# Designing an antibody Fv against a (2Fe-2S) ferredoxin domain

The target comes from a (2Fe-2S) ferredoxin domain-containing protein of Eubacteriales.

Target sequence: MRFKCGVRFCGGCNPRYDRGKALEKIKEHFKDRIEFSYAKEDVDYDILLVIGGCTNNCASFSQFNSRLGHITMWSENHIDRIIEELEATLLKES

Starting Fv, with heavy (H:) and light (L:) chains each numbered sequentially: VH: EVQLVESGGVLVKPGGSLKLSCAASGFKFSDYILSWVRQTPEKRLEWVATIESGETGSYYTDDVKGRFTVSRDNARNNLFLQMSHLRSEDTGIYYCSRFKLTGVFEFWGRGTTLTVSS VL: DIQMTQSPTSLSVSVGETVTITCRISENSHKALAWYQQKEGKSPQLLVYAVSNLADGVPSRFSGSGSGTQYSLKINSLQSEDFGNYYCQHATGVLLTFGGGTKVEIK

All structures and outcomes here are a model's predictions, plausible but untested by experiment.

## CDR-L3, CDR-H3 and the light-chain framework

L:Leu95 in CDR-L3 makes no lasting contact with the target. What does L:L95Y do?

Result: Computed binding is essentially unchanged, and the starting design remains the parent. The tyrosine finds no steady partner either.

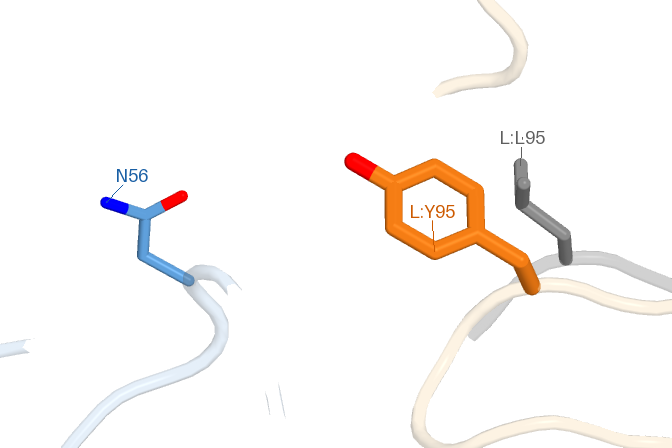
L:L95Y near target Asn56, with the old side chain gray, the new one orange and target residues blue. Here and below, any dashes link polar atoms that lie close in one sampled model; the discussion ignores those that don't recur across predictions.

H:Lys100 in CDR-H3 rests against target Glu85. How does H:K100L fare?

Result: The replacement is predicted to boost binding, and this design becomes the parent. Leucine keeps the Glu85 contact, and H:Asp31 no longer sits near the like charge of target Glu84. Since the lysine formed no salt bridge, a nonpolar side chain may provide the same packing more cheaply.

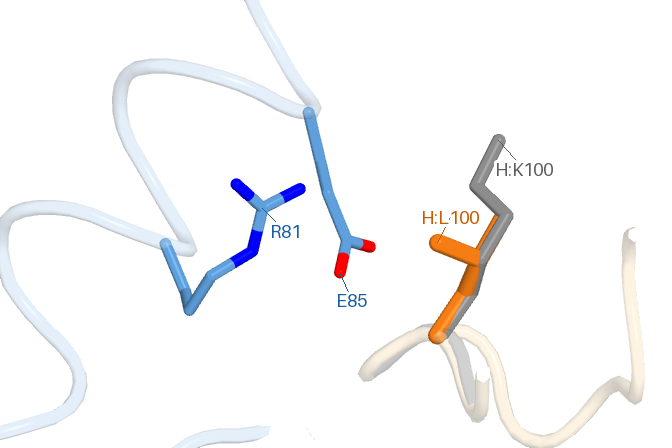
H:K100L with target Arg81 and Glu85.

L:Tyr49, a framework residue, grazes target Leu68 and Lys92. What follows from L:Y49R?

Result: Predicted affinity holds level, so the parent stays. Arginine makes no steady contact, and the salt bridge from L:Asp56 to target Lys92 disappears, apparently at little net cost.

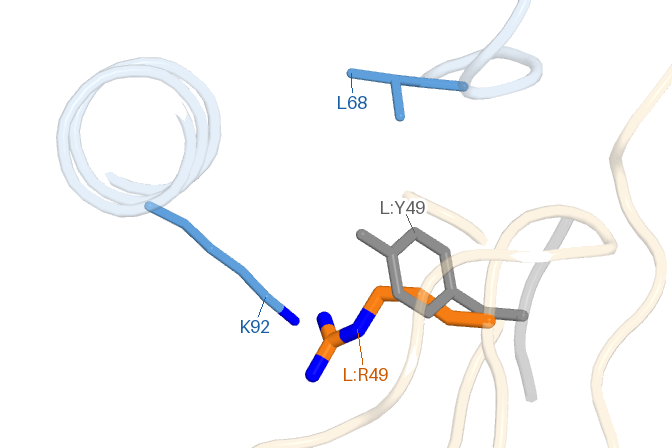
L:Y49R with target Leu68 and Lys92.

## CDR-H2 and the light-chain loops

H:Glu52 in CDR-H2 hydrogen-bonds to target Trp74 and His78. What happens when H:E52D shortens it?

Result: Computed binding goes up, making this the new parent. Aspartate gives up the Trp74 bond but still bonds to His78 and lies against it. The shorter, less flexible side chain may hold its carboxylate in place more easily.

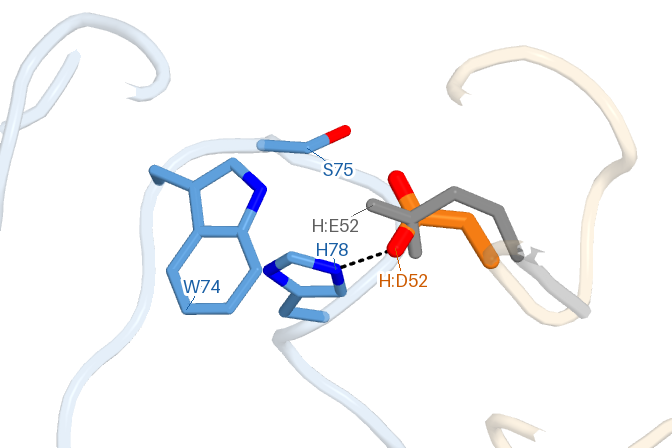
H:E52D with target Trp74, Ser75 and His78.

L:Leu95 still has no steady partner in this parent. How does L:L95Y behave here?

Result: Predicted binding scarcely moves, and the leucine stays. Tyrosine only brushes target Thr55, probably too lightly to matter.

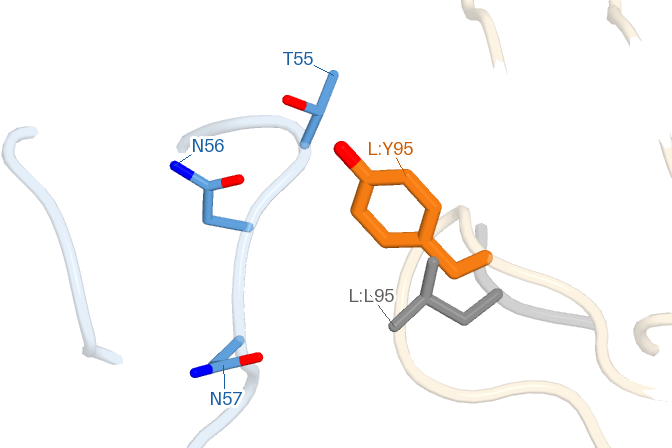
L:L95Y with target Thr55, Asn56 and Asn57.

H:Asp52 bonds to target His78, while H:Tyr59 lies against target Thr55 and Trp74 and bonds to the latter. L:Lys31 skims target Ser66 and Gly69, and L:Gly93 skims target Asn57. What comes of H:D52G+H:Y59W+L:K31Y+L:G93N?

Result: The predicted loss is large, and the parent is kept. The model cannot place this design confidently, so its contacts are unknown. Removing the carboxylate and the H:Tyr59 hydroxyl could cost hydrogen bonds, but no single replacement can be blamed.

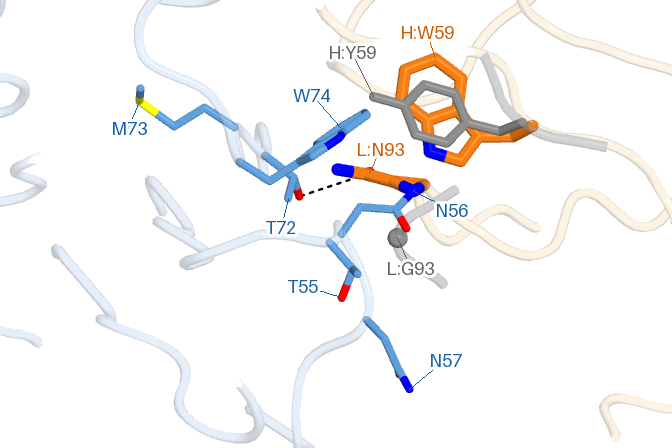
L:G93N and H:Y59W with target Thr55, Asn57, Trp74 and their neighbours.

L:Gly93 in CDR-L3 has only that faint contact with target Asn57. What does L:G93K do by itself?

Result: Predicted affinity falls, and the glycine is retained. Lysine bonds to the backbone of target Asn56 and presses against Asn56 and Asn57, so the added contacts do not explain the loss. The loop may need glycine's flexibility or small size.

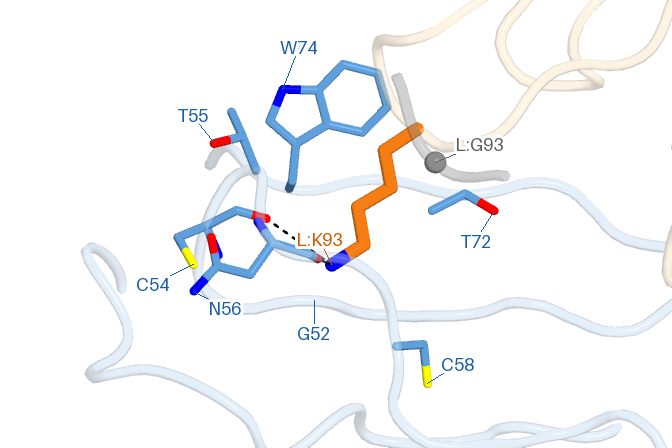
L:G93K with target Cys54, Thr55, Asn56 and nearby residues.

## Along the target's C-terminal helix

L:Tyr49 now grazes only target Lys92. What is the effect of L:Y49R in this setting?

Result: There is no clear predicted gain or loss, and the parent stands. Arginine again settles on no target residue.

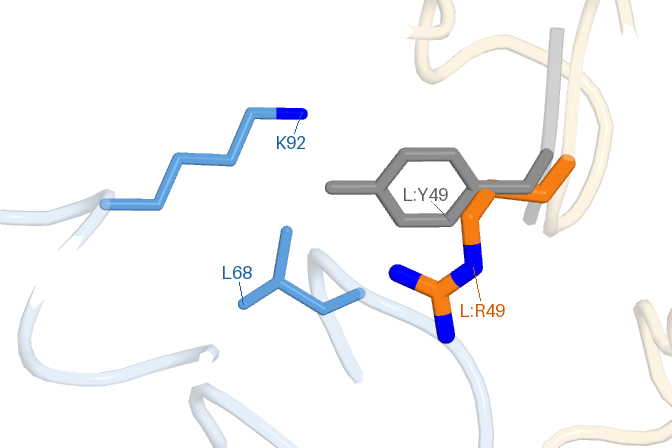
L:Y49R with target Leu68 and Lys92.

An acid could also take the place of L:Tyr49, at the fringe of target Lys92. How does L:Y49D fare?

Result: It is predicted to diminish binding sharply and is dropped. No reliable binding arrangement emerges, although opposite charges might have been expected to attract. The tyrosine's faint contact does not explain this; perhaps the position accommodates large side chains, such as tyrosine and arginine, better than a short acid.

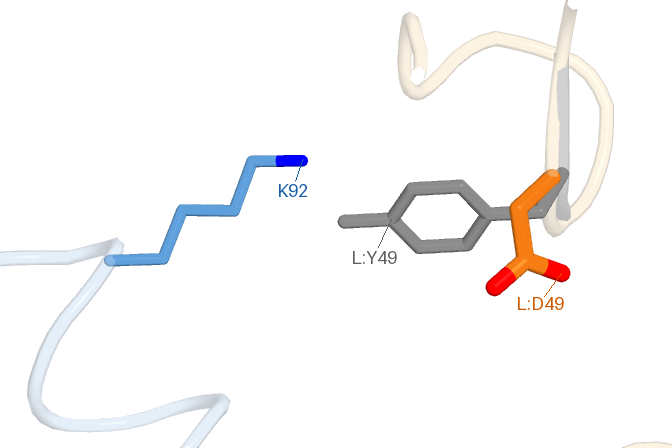
L:Y49D, overlaid on the parent's pose, beside target Lys92.

H:Leu101 in CDR-H3 nestles among target Ile71, Trp74, His78, Arg81, Ile82 and Glu85, while its backbone bonds to Thr72 and Glu85. What does H:L101F make of this pocket?

Result: Computed binding goes down steeply, so the leucine stays. Phenylalanine keeps the same partners, and H:Ile33 even gains contact with target Trp74. The contacts offer no explanation, but a larger, rigid ring may strain a pocket that fits leucine.

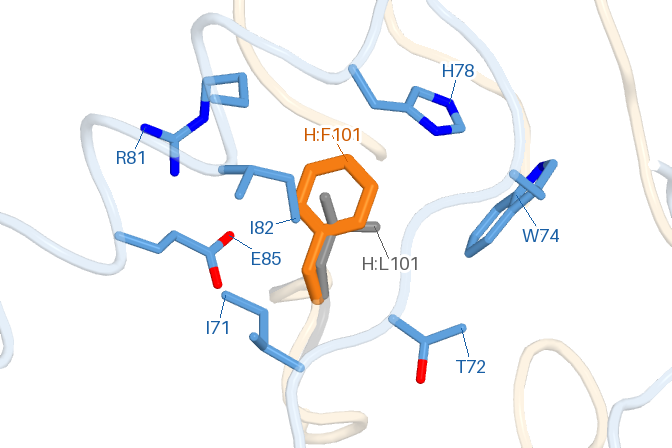
H:L101F among target Ile71, Thr72, Trp74, His78, Arg81, Ile82 and Glu85.

H:Gly54 in CDR-H2 has no stable contact with the target. What does a ring do there, in H:G54Y?

Result: Predicted affinity is about the same, and the parent is unchanged. Tyrosine leans on target Asn77, a polar residue that probably offers a ring little reward.

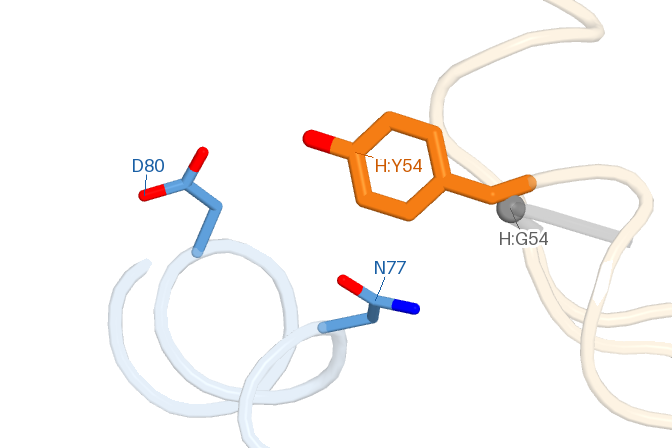
H:G54Y with target Asn77 and Asp80.

H:Ser53 lightly touches target Asn77, H:Thr102 sits against target Ile71, L:Tyr49 grazes target Lys92, and L:Leu96 has no steady partner. How does H:S53P+H:T102M+L:Y49R+L:L96I compare?

Result: This is a predicted gain, and all four replacements pass into the new parent. H:Pro53 meets target Arg81. H:Met102 spans target Ile71 and Glu85, bonding to Glu85 through its own backbone. L:Arg49 bonds to the backbone of target Leu68, while L:Ile96 makes no steady contact. Broader packing along the helix may help, but the credit cannot be divided, and L:Y49R alone was neutral in earlier parents.

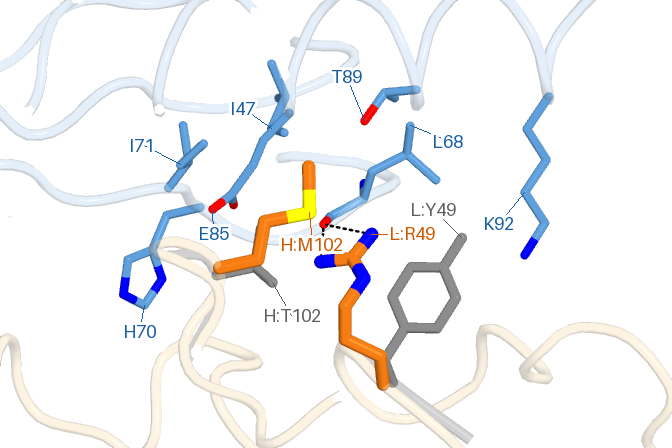
H:T102M and L:Y49R with target Leu68, Ile71, Glu85, Lys92 and their neighbours.

## Around target Asn57 and His70, and the heavy-chain loops

L:Thr92 in CDR-L3 rests on target Asn57. What happens when L:T92P stiffens the loop?

Result: Computed binding stays roughly where it was, as does the parent. The proline's backbone bonds to target His70 and Thr72, apparently an even trade for the Asn57 contact.

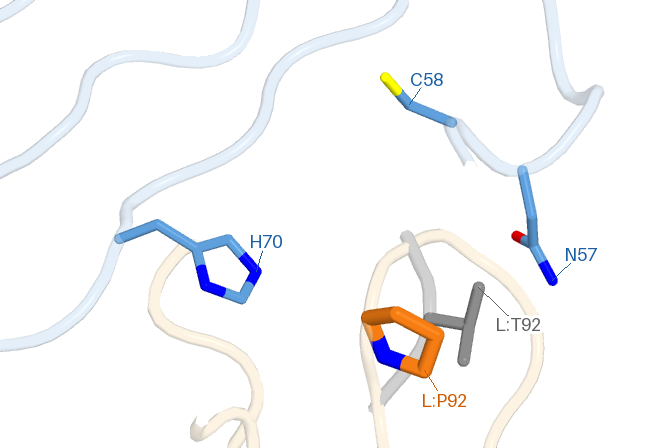
L:T92P with target Asn57, Cys58 and His70.

L:Lys31 in CDR-L1 currently bonds to the backbone of target Ser66. What about L:K31T?

Result: No appreciable change in affinity is predicted, and the lysine is kept. Threonine bonds to target His70 instead, and one polar contact seems to stand in for the other.

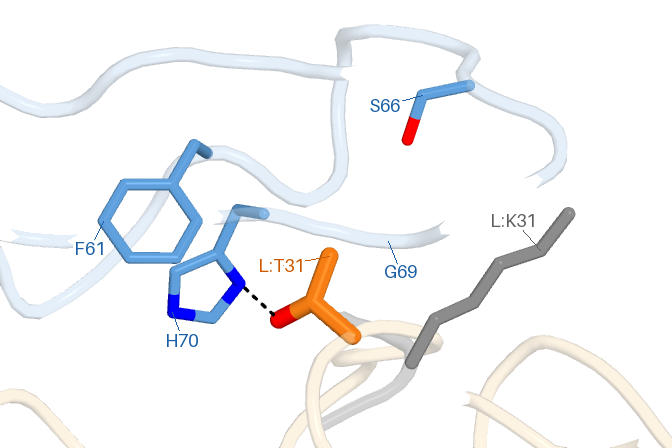
L:K31T with target Phe61, Ser66, Gly69 and His70.

H:Ile33 lies against target Arg81, H:Thr56 bonds to target Asn77, H:Leu100 meets target Glu85, and L:Thr92 rests on target Asn57. What follows from H:I33T+H:T56E+H:L100T+L:T92S?

Result: Predicted affinity falls a long way, and the design is set aside. Its placement on the target is too uncertain to read contacts from. Smaller, more polar side chains may weaken packing, and the new acid may disturb the Asn77 bond, but these effects cannot be separated.

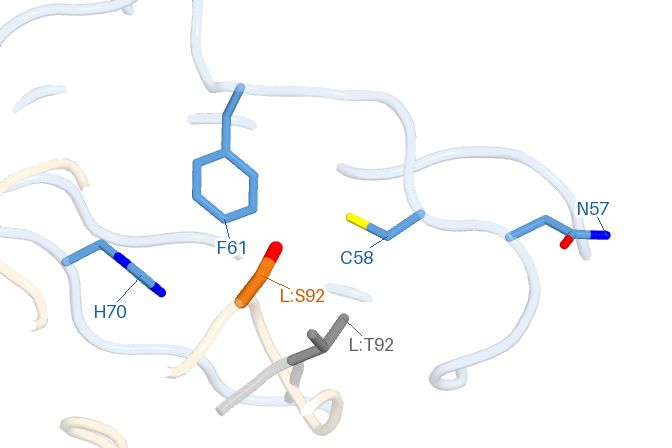
L:T92S with target Asn57, Cys58, Phe61 and His70.

## The whole interface

The best design carries H:E52D+H:S53P+H:K100L+H:T102M+L:Y49R+L:L96I. It has a confidently modelled interface and a large predicted gain in binding over the start.

Final sequence: VH: EVQLVESGGVLVKPGGSLKLSCAASGFKFSDYILSWVRQTPEKRLEWVATIDPGETGSYYTDDVKGRFTVSRDNARNNLFLQMSHLRSEDTGIYYCSRFLLMGVFEFWGRGTTLTVSS VL: DIQMTQSPTSLSVSVGETVTITCRISENSHKALAWYQQKEGKSPQLLVRAVSNLADGVPSRFSGSGSGTQYSLKINSLQSEDFGNYYCQHATGVLITFGGGTKVEIK

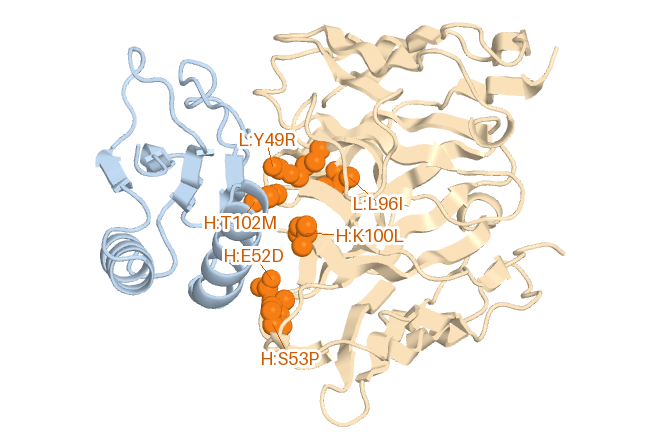
The final complex, with the target pale blue, the binder pale orange and side chains that differ from the start as orange spheres.

The predictions favor a nonpolar CDR-H3 centred on H:Leu101, which fills the pocket around target Ile71, Trp74 and Ile82 and makes backbone bonds to Thr72 and Glu85. Beside it, they prefer leucine to lysine at H:100, and a short acid at H:52 facing target His78. H:Met102 and H:Pro53 add packing, though they are supported only as part of a group.

In the modelled complex, H:Tyr32 and H:Ile33 also flank target Arg81, H:Thr56 bonds to Asn77, and H:Tyr59 and L:Val94 cover Thr55 and Trp74. L:His30 engages the target loop from Phe61 to Phe64, and L:Asp56 pairs with Lys92. None of these positions is tested alone.

The replacements tried singly at H:54, L:31, L:92 and L:95 make little predicted difference, even when they add contacts. The predictions argue against phenylalanine at H:101, aspartate at L:49, lysine in place of L:Gly93, and stripping several established packing or hydrogen-bonding groups at once.